# Mutating a nanobody against a Planktothrix nuclease

The target was a putative SNase-like nuclease from Planktothrix.

Target sequence: MGVFYLIKMQKLILTPNFIIDGDTFIAEYNGAATKFRARWIDAPEIQKLGKISTETDLNQWKWGELSRRYLDHLIQGKQLTVIIHETDPYNRILSDWYLGRSNLQLQLLRVGLAVAFLEPRIVYESRNLTKLDIILATRILQHQYYAIQSQKGVWSDAQFMIPSEYRKMI

Starting nanobody, numbered sequentially rather than by an antibody scheme: QVQLQESGGGLVQAGGSLRLSCAASAATLEDYVMGWYRQAPGKERAAAAAAYSPDNTGAADSVKGRFTISRDNAKNTVYLQMNSLKPEDTAVYYCAATSVFDPNKQYWGQGTQVTVSS

Co-folded model of the target and the binder:
């Protein structure tokens, strides 16, 4: 459909209104408060109200809050260049985030405040990815590997559970 | 370099209350995620409570409803209010701070002993 072409190529200039967590913010877009989700990364989970608070939960939420606050401090009050791609089933716009020339997904990965989260359906079929998409995906894995080798952020914590596994347990 | 000093520990009877304090120097606590940890004899250190932000805190199930973490940024101090104390709460309590700007920078206090009798 024509929607895929418009979304895929569109650059936006946005100022985040609110940082939800390390991989999601809210900004005004087309007259409405809209969620923007960082593509191909997964931030630690923030606290959920009304949940049983195990030691695993406290540890996940520590990293989630560190990730959220790191991102908030980095981009609060600043204009981002946001490259939008598609809307996910949760009505969030999957996007790549830039502060100047710096990709924020790569920065979060390098300091160990997010983990790589590549969706398989996009990576291998029909060459739907651009050359720039492949470069970014490669850099995502490289920056995560740096963070692991250097024990950055979550990778310094033997008790840390990656967010996708954590979500399966709760 | 951040230095943390715990105080307020001591001996208390079961059912009693204590308030622990953790004073920070050389840092502004607003830039840290703060937590209280405890280590009972023969056990590993475990998280008891965390202050993720001024209004966002959590406590481990074993102390939920009894322990409350709070902070006073003007005094650069974090508190742990411990109510309905039980003998199994006997431990050395440690304050910890993890930097928002560099999450690999984590600082620990020296600990304060809490002993809950009979």
């Amino acid at each position: 459909m024509g929607v895929f072409y418009l979304i895929k190529m569109q650059k936006l200039i946005l100022t985040p209104n609110f940082i939800i967590d390390g991989d999601t913010f809210i900004a005004e877009y087309n007259g409405a408060a809209t969620k923007f989700r960082a593509r191909w990364i997964d931030a630690p989970e923030i606290q959920k109200l009304g949940k049983i608070s195990t030691e695993t939960d406290l540890n996940q939420w520590k990293w989630g809050e560190l990730s959220r606050r790191y991102l908030d401090h980095l981009i609060q009050g600043k204009q981002l260049t946001v490259i939008i791609h598609e809307t996910d089933p949760y009505n969030r716009i999957l996007s790549d985030w830039y502060l100047g020339r710096s990709n924020l997904q790569l920065q979060l990965l390098r300091v160990g405040l997010a983990v790589a989260f590549l969706e398989p359906r996009i990576v291998y079929e029909s060459r739907n990815l651009t050359k720039l998409d492949i470069i970014l995906a490669t850099r995502i894995l490289q920056h995560q590997y740096y963070a692991i080798q250097s024990q950055k952020g979550v990778w310094s914590d033997a008790q840390f559970m990656i967010p996708s596994e954590y979500r399966k347990m709760i | 370099q951040v230095q943390l000093q715990e105080s307020g520990g001591g001996l208390v009877q079961a059912g009693g209350s204590l308030r622990l304090s953790c004073a920070a120097s050389a840092a502004t606590l607003e830039d840290y995620v703060m937590g209280w940890y405890r280590q009972a004899p023969g056990k590993e250190r475990a998280a008891a409570a965390a202050a993720y932000s001024p209004d966002n805190t959590g406590a481990a199930d074993s102390v939920k409803g009894r322990f409350t973490i709070s902070r006073d940024n003007a005094k650069n101090t974090v508190y742990l209010q411990m109510n309905s104390l039980k003998p199994e709460d006997t431990a050395v309590y440690y304050c910890a701070a993890t930097s928002v700007f560099d999450p690999n920078k984590q600082y620990w206090g020296q600990g304060t002993q809490v002993t809950v009798s009979s």

All structures and changes in binding described here came from prediction, and none was measured.

## Trial 1: P103L

Binder P103, in CDR3, rested against target L113 and G153 and was changed to leucine. The mutant ranked far worse than the starting design, which remained the reference, meaning the best design so far.

Leucine touched target L66 and L113 but not G153, and the neighboring binder N104 lost its hydrogen bond to the backbone of target Q151. The longer side chain may have displaced the loop, despite having hydrophobic partners.

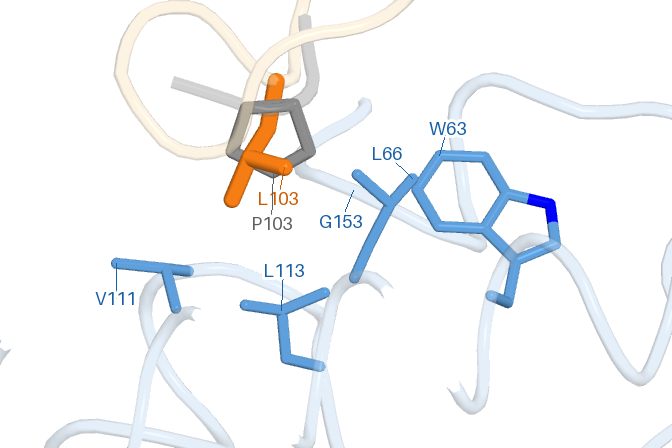
P103L beside target W63, L66, V111, L113 and G153, with the old side chain in gray, the new one in orange and target residues in blue. Only one of the repeated predictions is pictured each time, with dashes for its possible hydrogen bonds; the text goes by what most predictions agree on, which may be fewer bonds.

## Trial 2: F101Y

Binder F101, also in CDR3, lay against target H73. A mutation to tyrosine added a hydroxyl to its ring. The prediction came out about level, and the reference was kept.

Tyrosine still met target H73, and binder V33 picked up a contact with target E65. The hydroxyl found no hydrogen-bonding partner on the target, which probably explains why it added little.

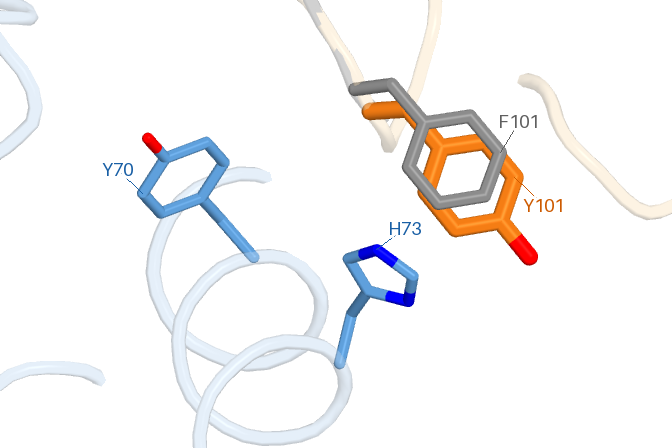
F101Y with target Y70 and H73.

## Trial 3: Y52R and S53D

In CDR2, binder Y52 became arginine and S53 became aspartate. The serine only grazed target E65, whereas the tyrosine nestled among target Q47, L58, W61, K62 and E65. It also hydrogen-bonded to the backbone of target L58 and, through its own backbone, to target R69. The calculation strongly disfavored the pair.

The mutant could not be placed reliably on the target, so its contacts were unknown. Losing such a well-connected aromatic ring was a plausible cause, although the aspartate could also have been repelled by target E65.

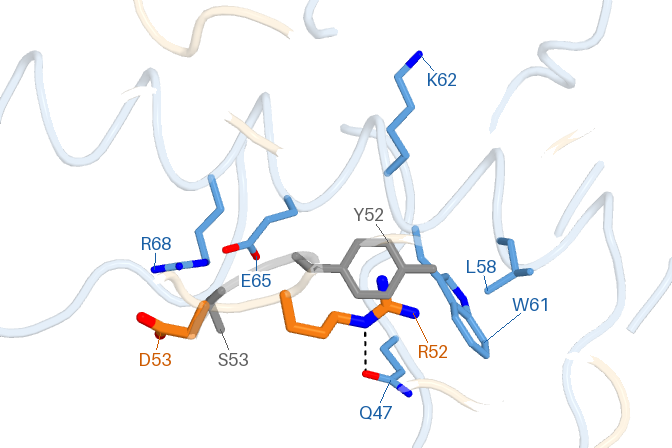
Y52R and S53D with target Q47, L58, W61, K62, E65 and R68.

## Trial 4: F101I

Isoleucine replaced binder F101, the ring that leaned on target H73. This design came out behind the reference in the prediction.

The isoleucine made only glancing contact with target Y70 and H73, and the bond from binder N104 to the target Q151 backbone disappeared. Isoleucine branches next to the main chain, a shape that may have limited its reach and disturbed the loop.

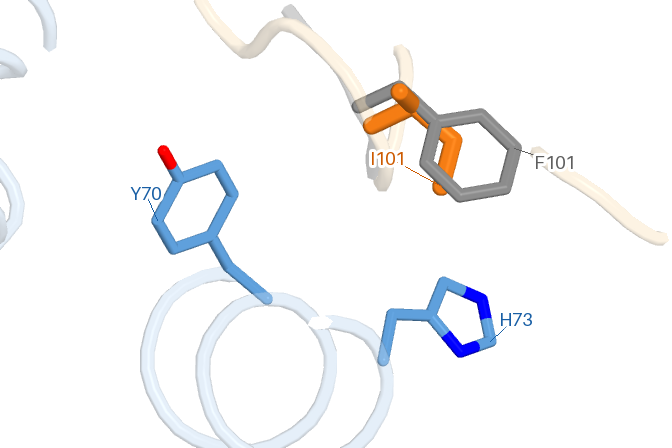
F101I near target Y70 and H73.

## Trial 5: P103Q

Binder P103, in contact with target L113 and G153, was mutated to glutamine. The result ranked far worse than the reference.

Glutamine reached target W63, L66 and L113 and gave up G153. A polar amide is costly to bury among such nonpolar groups, but since leucine had also fared badly here, excess size was the likelier common cause.

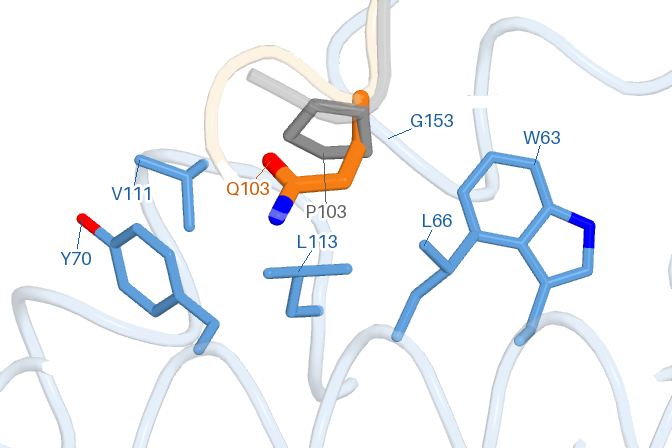
P103Q among target W63, L66, Y70, V111, L113 and G153.

## Trial 6: F101L

Leucine replaced binder F101, the partner of target H73. The mutant came out ahead in the prediction and became the reference, so F101L was carried forward.

Leucine kept the contact with target H73, showing that the position did not need an aromatic ring. It branches farther from the backbone than isoleucine, which may have let it fit more closely. The contacts did not explain its advantage over phenylalanine.

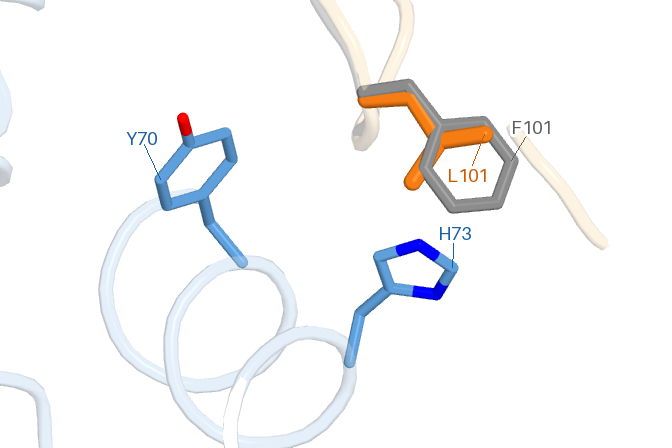
F101L alongside target Y70 and H73.

## Trial 7: V33L and N104D

Binder V33, a CDR1 residue touching target L66, became leucine. Binder N104, which lay along target K152 and hydrogen-bonded to the backbone at Q151 and G153, became aspartate. Together they ranked worse than the reference.

Leucine added contacts with target K62 and E65. Aspartate formed a salt bridge with target K152 and kept the G153 bond, but lost the one to Q151. Unlike asparagine, a charged aspartate side chain cannot donate a hydrogen bond, and that loss may have outweighed the ion pair. Crowding by the leucine was also possible.

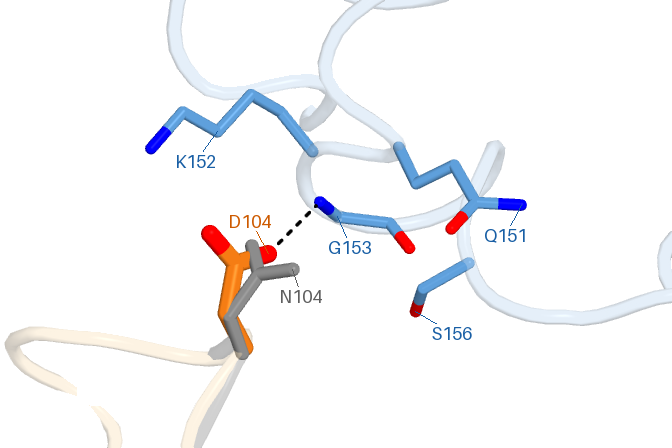
N104D with target Q151, K152, G153 and S156.

## Trial 8: Y32W and N104E

Tryptophan replaced binder Y32, which brushed target R69 from CDR1, and glutamate replaced binder N104, the partner of the target backbone at Q151 and G153. The prediction put this design far behind the reference.

Tryptophan found no lasting contact, while glutamate stayed against target K152 without the backbone bonds. Elsewhere, the hydrogen bond to target R69 moved from the backbone of binder E30 to that of D31, and binder Y37 and A60 reached target K62 and E55, respectively. Losing the asparagine's bonds probably hurt, though neither mutation was tested alone.

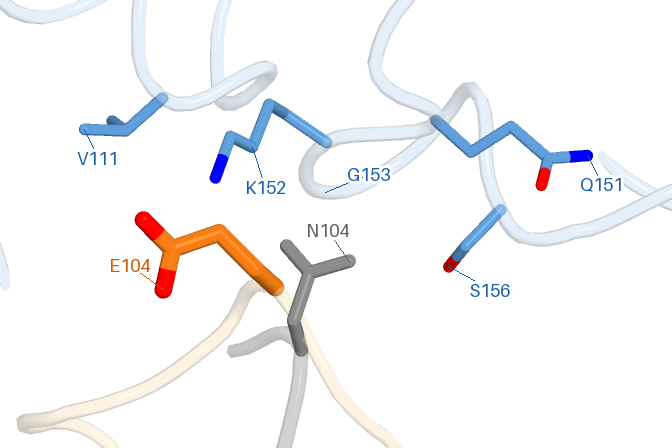
N104E with target V111, Q151, K152, G153 and S156.

## Trial 9: L101A

Binder L101, which sat against target H73, was shortened to alanine. The mutation was heavily disfavored by the calculation.

Alanine no longer reached target H73 and only skimmed Y70. Taken with the other substitutions here, this suggested that the position needed real contact with the histidine: phenylalanine, tyrosine and leucine supplied it, while isoleucine and alanine fell short.

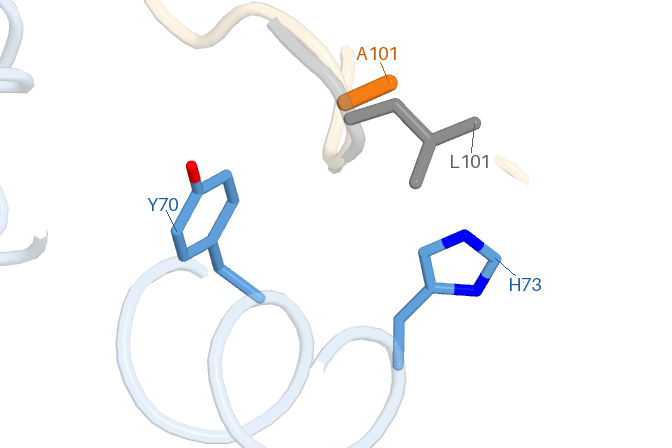
L101A near target Y70 and H73.

## Trial 10: A59P

Binder A59, in CDR2, used its backbone to hydrogen-bond with target S53. With proline in its place, the design ranked about the same, and the mutation was not kept.

Proline had no consistent target contact. Binder Y52 lost its links to target K62 and R69, and binder T57 its bond to target Q47. Meanwhile, the backbones of binder Y32 and S62 gained bonds to target R69 and S53, respectively. These gains and losses may have roughly canceled.

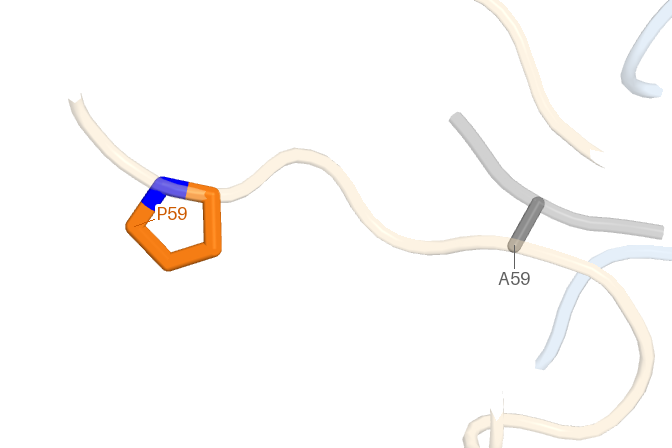
A59P, with the old binder laid onto the new pose and no target residue near enough to draw.

## Trial 11: S99L

Binder S99, a CDR3 residue in faint contact with target L66, became leucine. It came out far behind in the prediction.

Leucine engaged target L66 just as faintly, and binder Y52 lost contact with target Q47. These small changes did not account for so large a drop. The serine may have supported a loop shape that a bulkier residue could not.

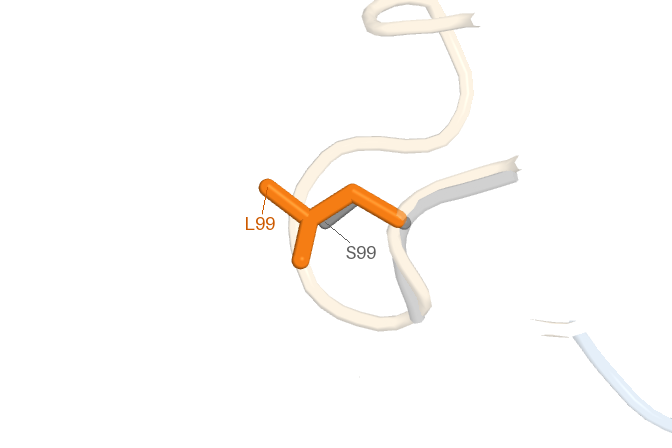
S99L, with no target residue close enough to be shown.

## Trial 12: P103F

In the current reference, binder P103 rested on target L113. Exchanging it for phenylalanine gave a design that ranked far worse.

The ring spread across target W63, Y70, V111, L113 and G153, and binder V33 and Y52 gained contacts too. However, the hydrogen bonds from binder N104 to target Q151 and from binder E30 to target R69 were lost. Bulk here probably shifted the binder, so that touching more of the target came at the expense of fit.

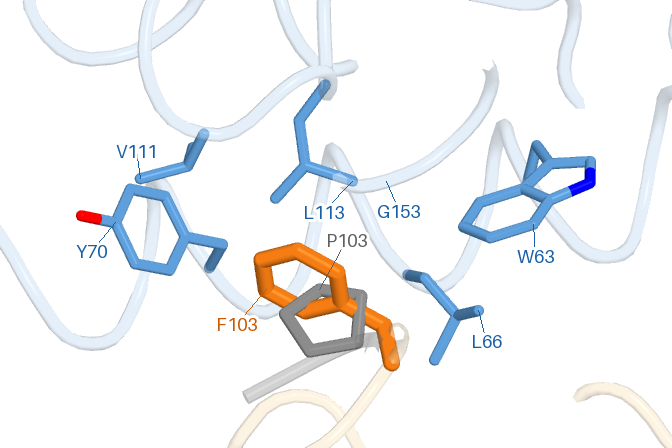
P103F among target W63, L66, Y70, V111, L113 and G153.

## Trial 13: N56R and P103A

Binder N56, in CDR2, by now only brushed target Q47 and was changed to arginine. Binder P103, against target L113, became alanine. The calculation favored the pair, and both mutations entered the reference.

Arginine formed a salt bridge with target E65, although it also approached the positive charge of target R68. Alanine settled against target W63 without costing binder N104 its hydrogen bonds. The gain could have come from the ion pair, the small residue's easier fit, or both.

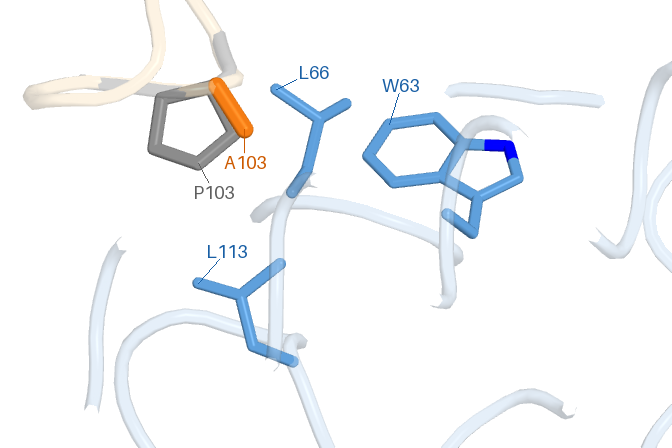
P103A with target W63, L66 and L113.

## Trial 14: A59W and V100D

Binder A59, whose backbone bonded to target S53, became tryptophan, and binder V100, which leaned on target R69 from CDR3, became aspartate. This combination ranked worse than the reference.

Tryptophan merely kept the backbone bond, while aspartate stayed against target R69 and added a salt bridge to it. Among other shifts, binder K64 lost its bond to the backbone of target K51. Stripping water from the aspartate may have cost more than the salt bridge returned, but the tryptophan could equally have been responsible.

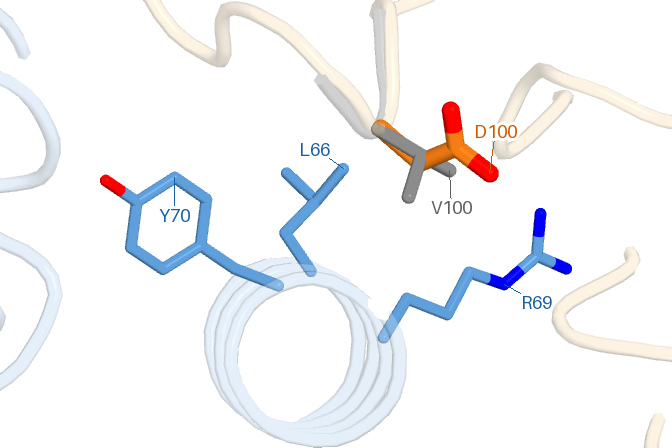
V100D with target L66, R69 and Y70.

## Trial 15: G58A

Binder G58, in CDR2, made only light contact with target Q47 and L58 and was mutated to alanine. The design ranked better and took over as the reference.

The new methyl group tucked against target L58 and W61, although binder A59 lost its backbone bond to target S53. Filling a small hydrophobic gap probably outweighed that loss, and replacing a flexible glycine may also have steadied the backbone.

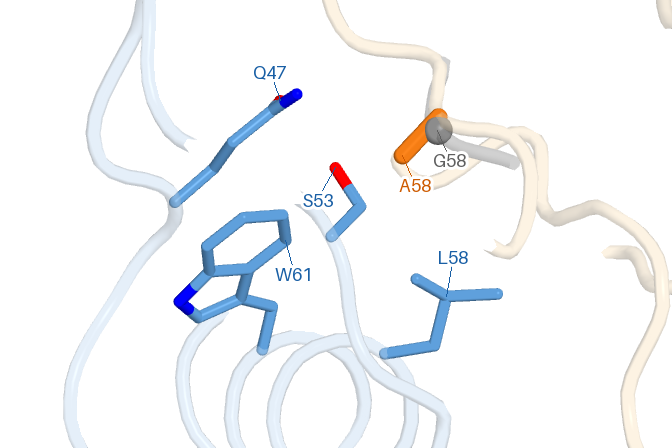
G58A with target Q47, S53, L58 and W61.

## Trial 16: D31V and A103I

Valine replaced binder D31, a CDR1 residue at the fringe of target R69, and isoleucine replaced binder A103, which touched target W63. In the prediction, the pair fell far behind the reference.

Valine remained marginal to target R69. Isoleucine met target L113 instead of W63, and binder N104 again lost its bond to the target Q151 backbone. Earlier results with large residues at binder position 103 made the isoleucine the likelier cause, though this trial did not isolate it.

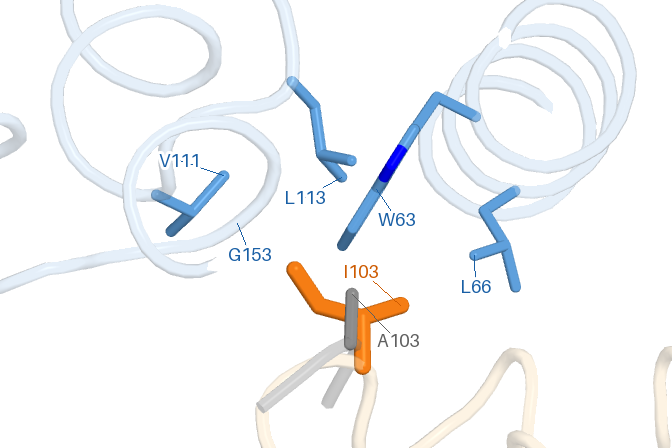
A103I among target W63, L66, V111, L113 and G153.

## Trial 17: T98V

Binder T98, in CDR3, lay against target L66. Mutation to valine swapped its hydroxyl for a methyl group. The calculation showed no clear preference, so threonine stayed.

Valine made the same contact with target L66. Because the two side chains are nearly the same shape, this suggested that shape mattered more here than polarity.

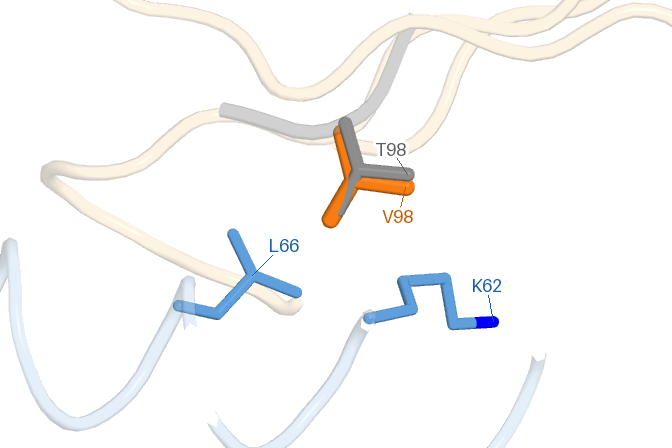
T98V beside target K62 and L66.

## Trial 18: D31A

Binder D31, which only grazed target R69, was changed to alanine. The mutant ranked about even with the reference and was not adopted.

Alanine was similarly peripheral to target R69. The aspartate's negative charge apparently contributed little, despite having an arginine nearby.

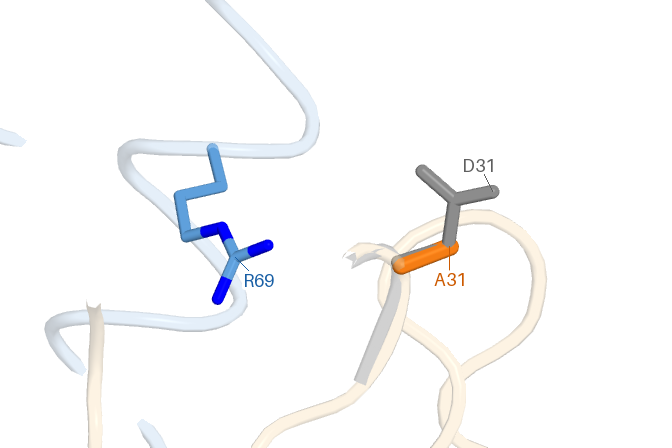
D31A near target R69.

## The final design

The best design overall was the reference from trial 15, carrying N56R, G58A, F101L and P103A. It ranked far better than the starting nanobody, and its interface was predicted with confidence.

Final sequence: QVQLQESGGGLVQAGGSLRLSCAASAATLEDYVMGWYRQAPGKERAAAAAAYSPDRTAAADSVKGRFTISRDNAKNTVYLQMNSLKPEDTAVYYCAATSVLDANKQYWGQGTQVTVSS

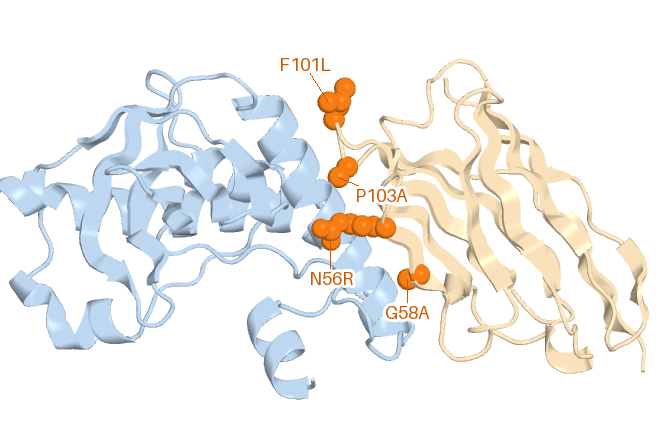
The whole final complex, with the target in pale blue, the binder in pale orange and side chains that differ from the start as orange spheres.

## What this target wants from a binder

The predictions favored close, modestly sized nonpolar contacts along the target's helical surface from L58 to H73. On the binder, that meant alanine at position 58 against target L58 and W61, and leucine at 101 against target H73. Aromatic residues were tolerated at 101, while isoleucine and alanine were disfavored. Binder position 103 suited a compact residue, alanine or proline, and every design with something larger there came out far behind.

The favored designs also kept binder Y52 among target Q47, W61, K62 and E65, binder N104 bonded to the target backbone at Q151 and G153, and a small serine at binder position 99. Binder V33 and T98 covered target L66, with valine serving about equally at 98, and binder V100 lay against target R69. The binder's framework contributed through D61 and K64, which bonded to the target backbone at S53 and K51.

Added charge was a less dependable route to better predicted binding. Both designs that gained a salt bridge through a new aspartate ranked worse, though each carried another mutation. Binder R56 was never tested alone, and in the final model it remained near target R68 without a clear salt bridge to E65. Overall, the predictions favored filling small gaps while preserving hydrogen bonds to the target backbone near Q151, and avoiding extra bulk at binder positions 99 and 103.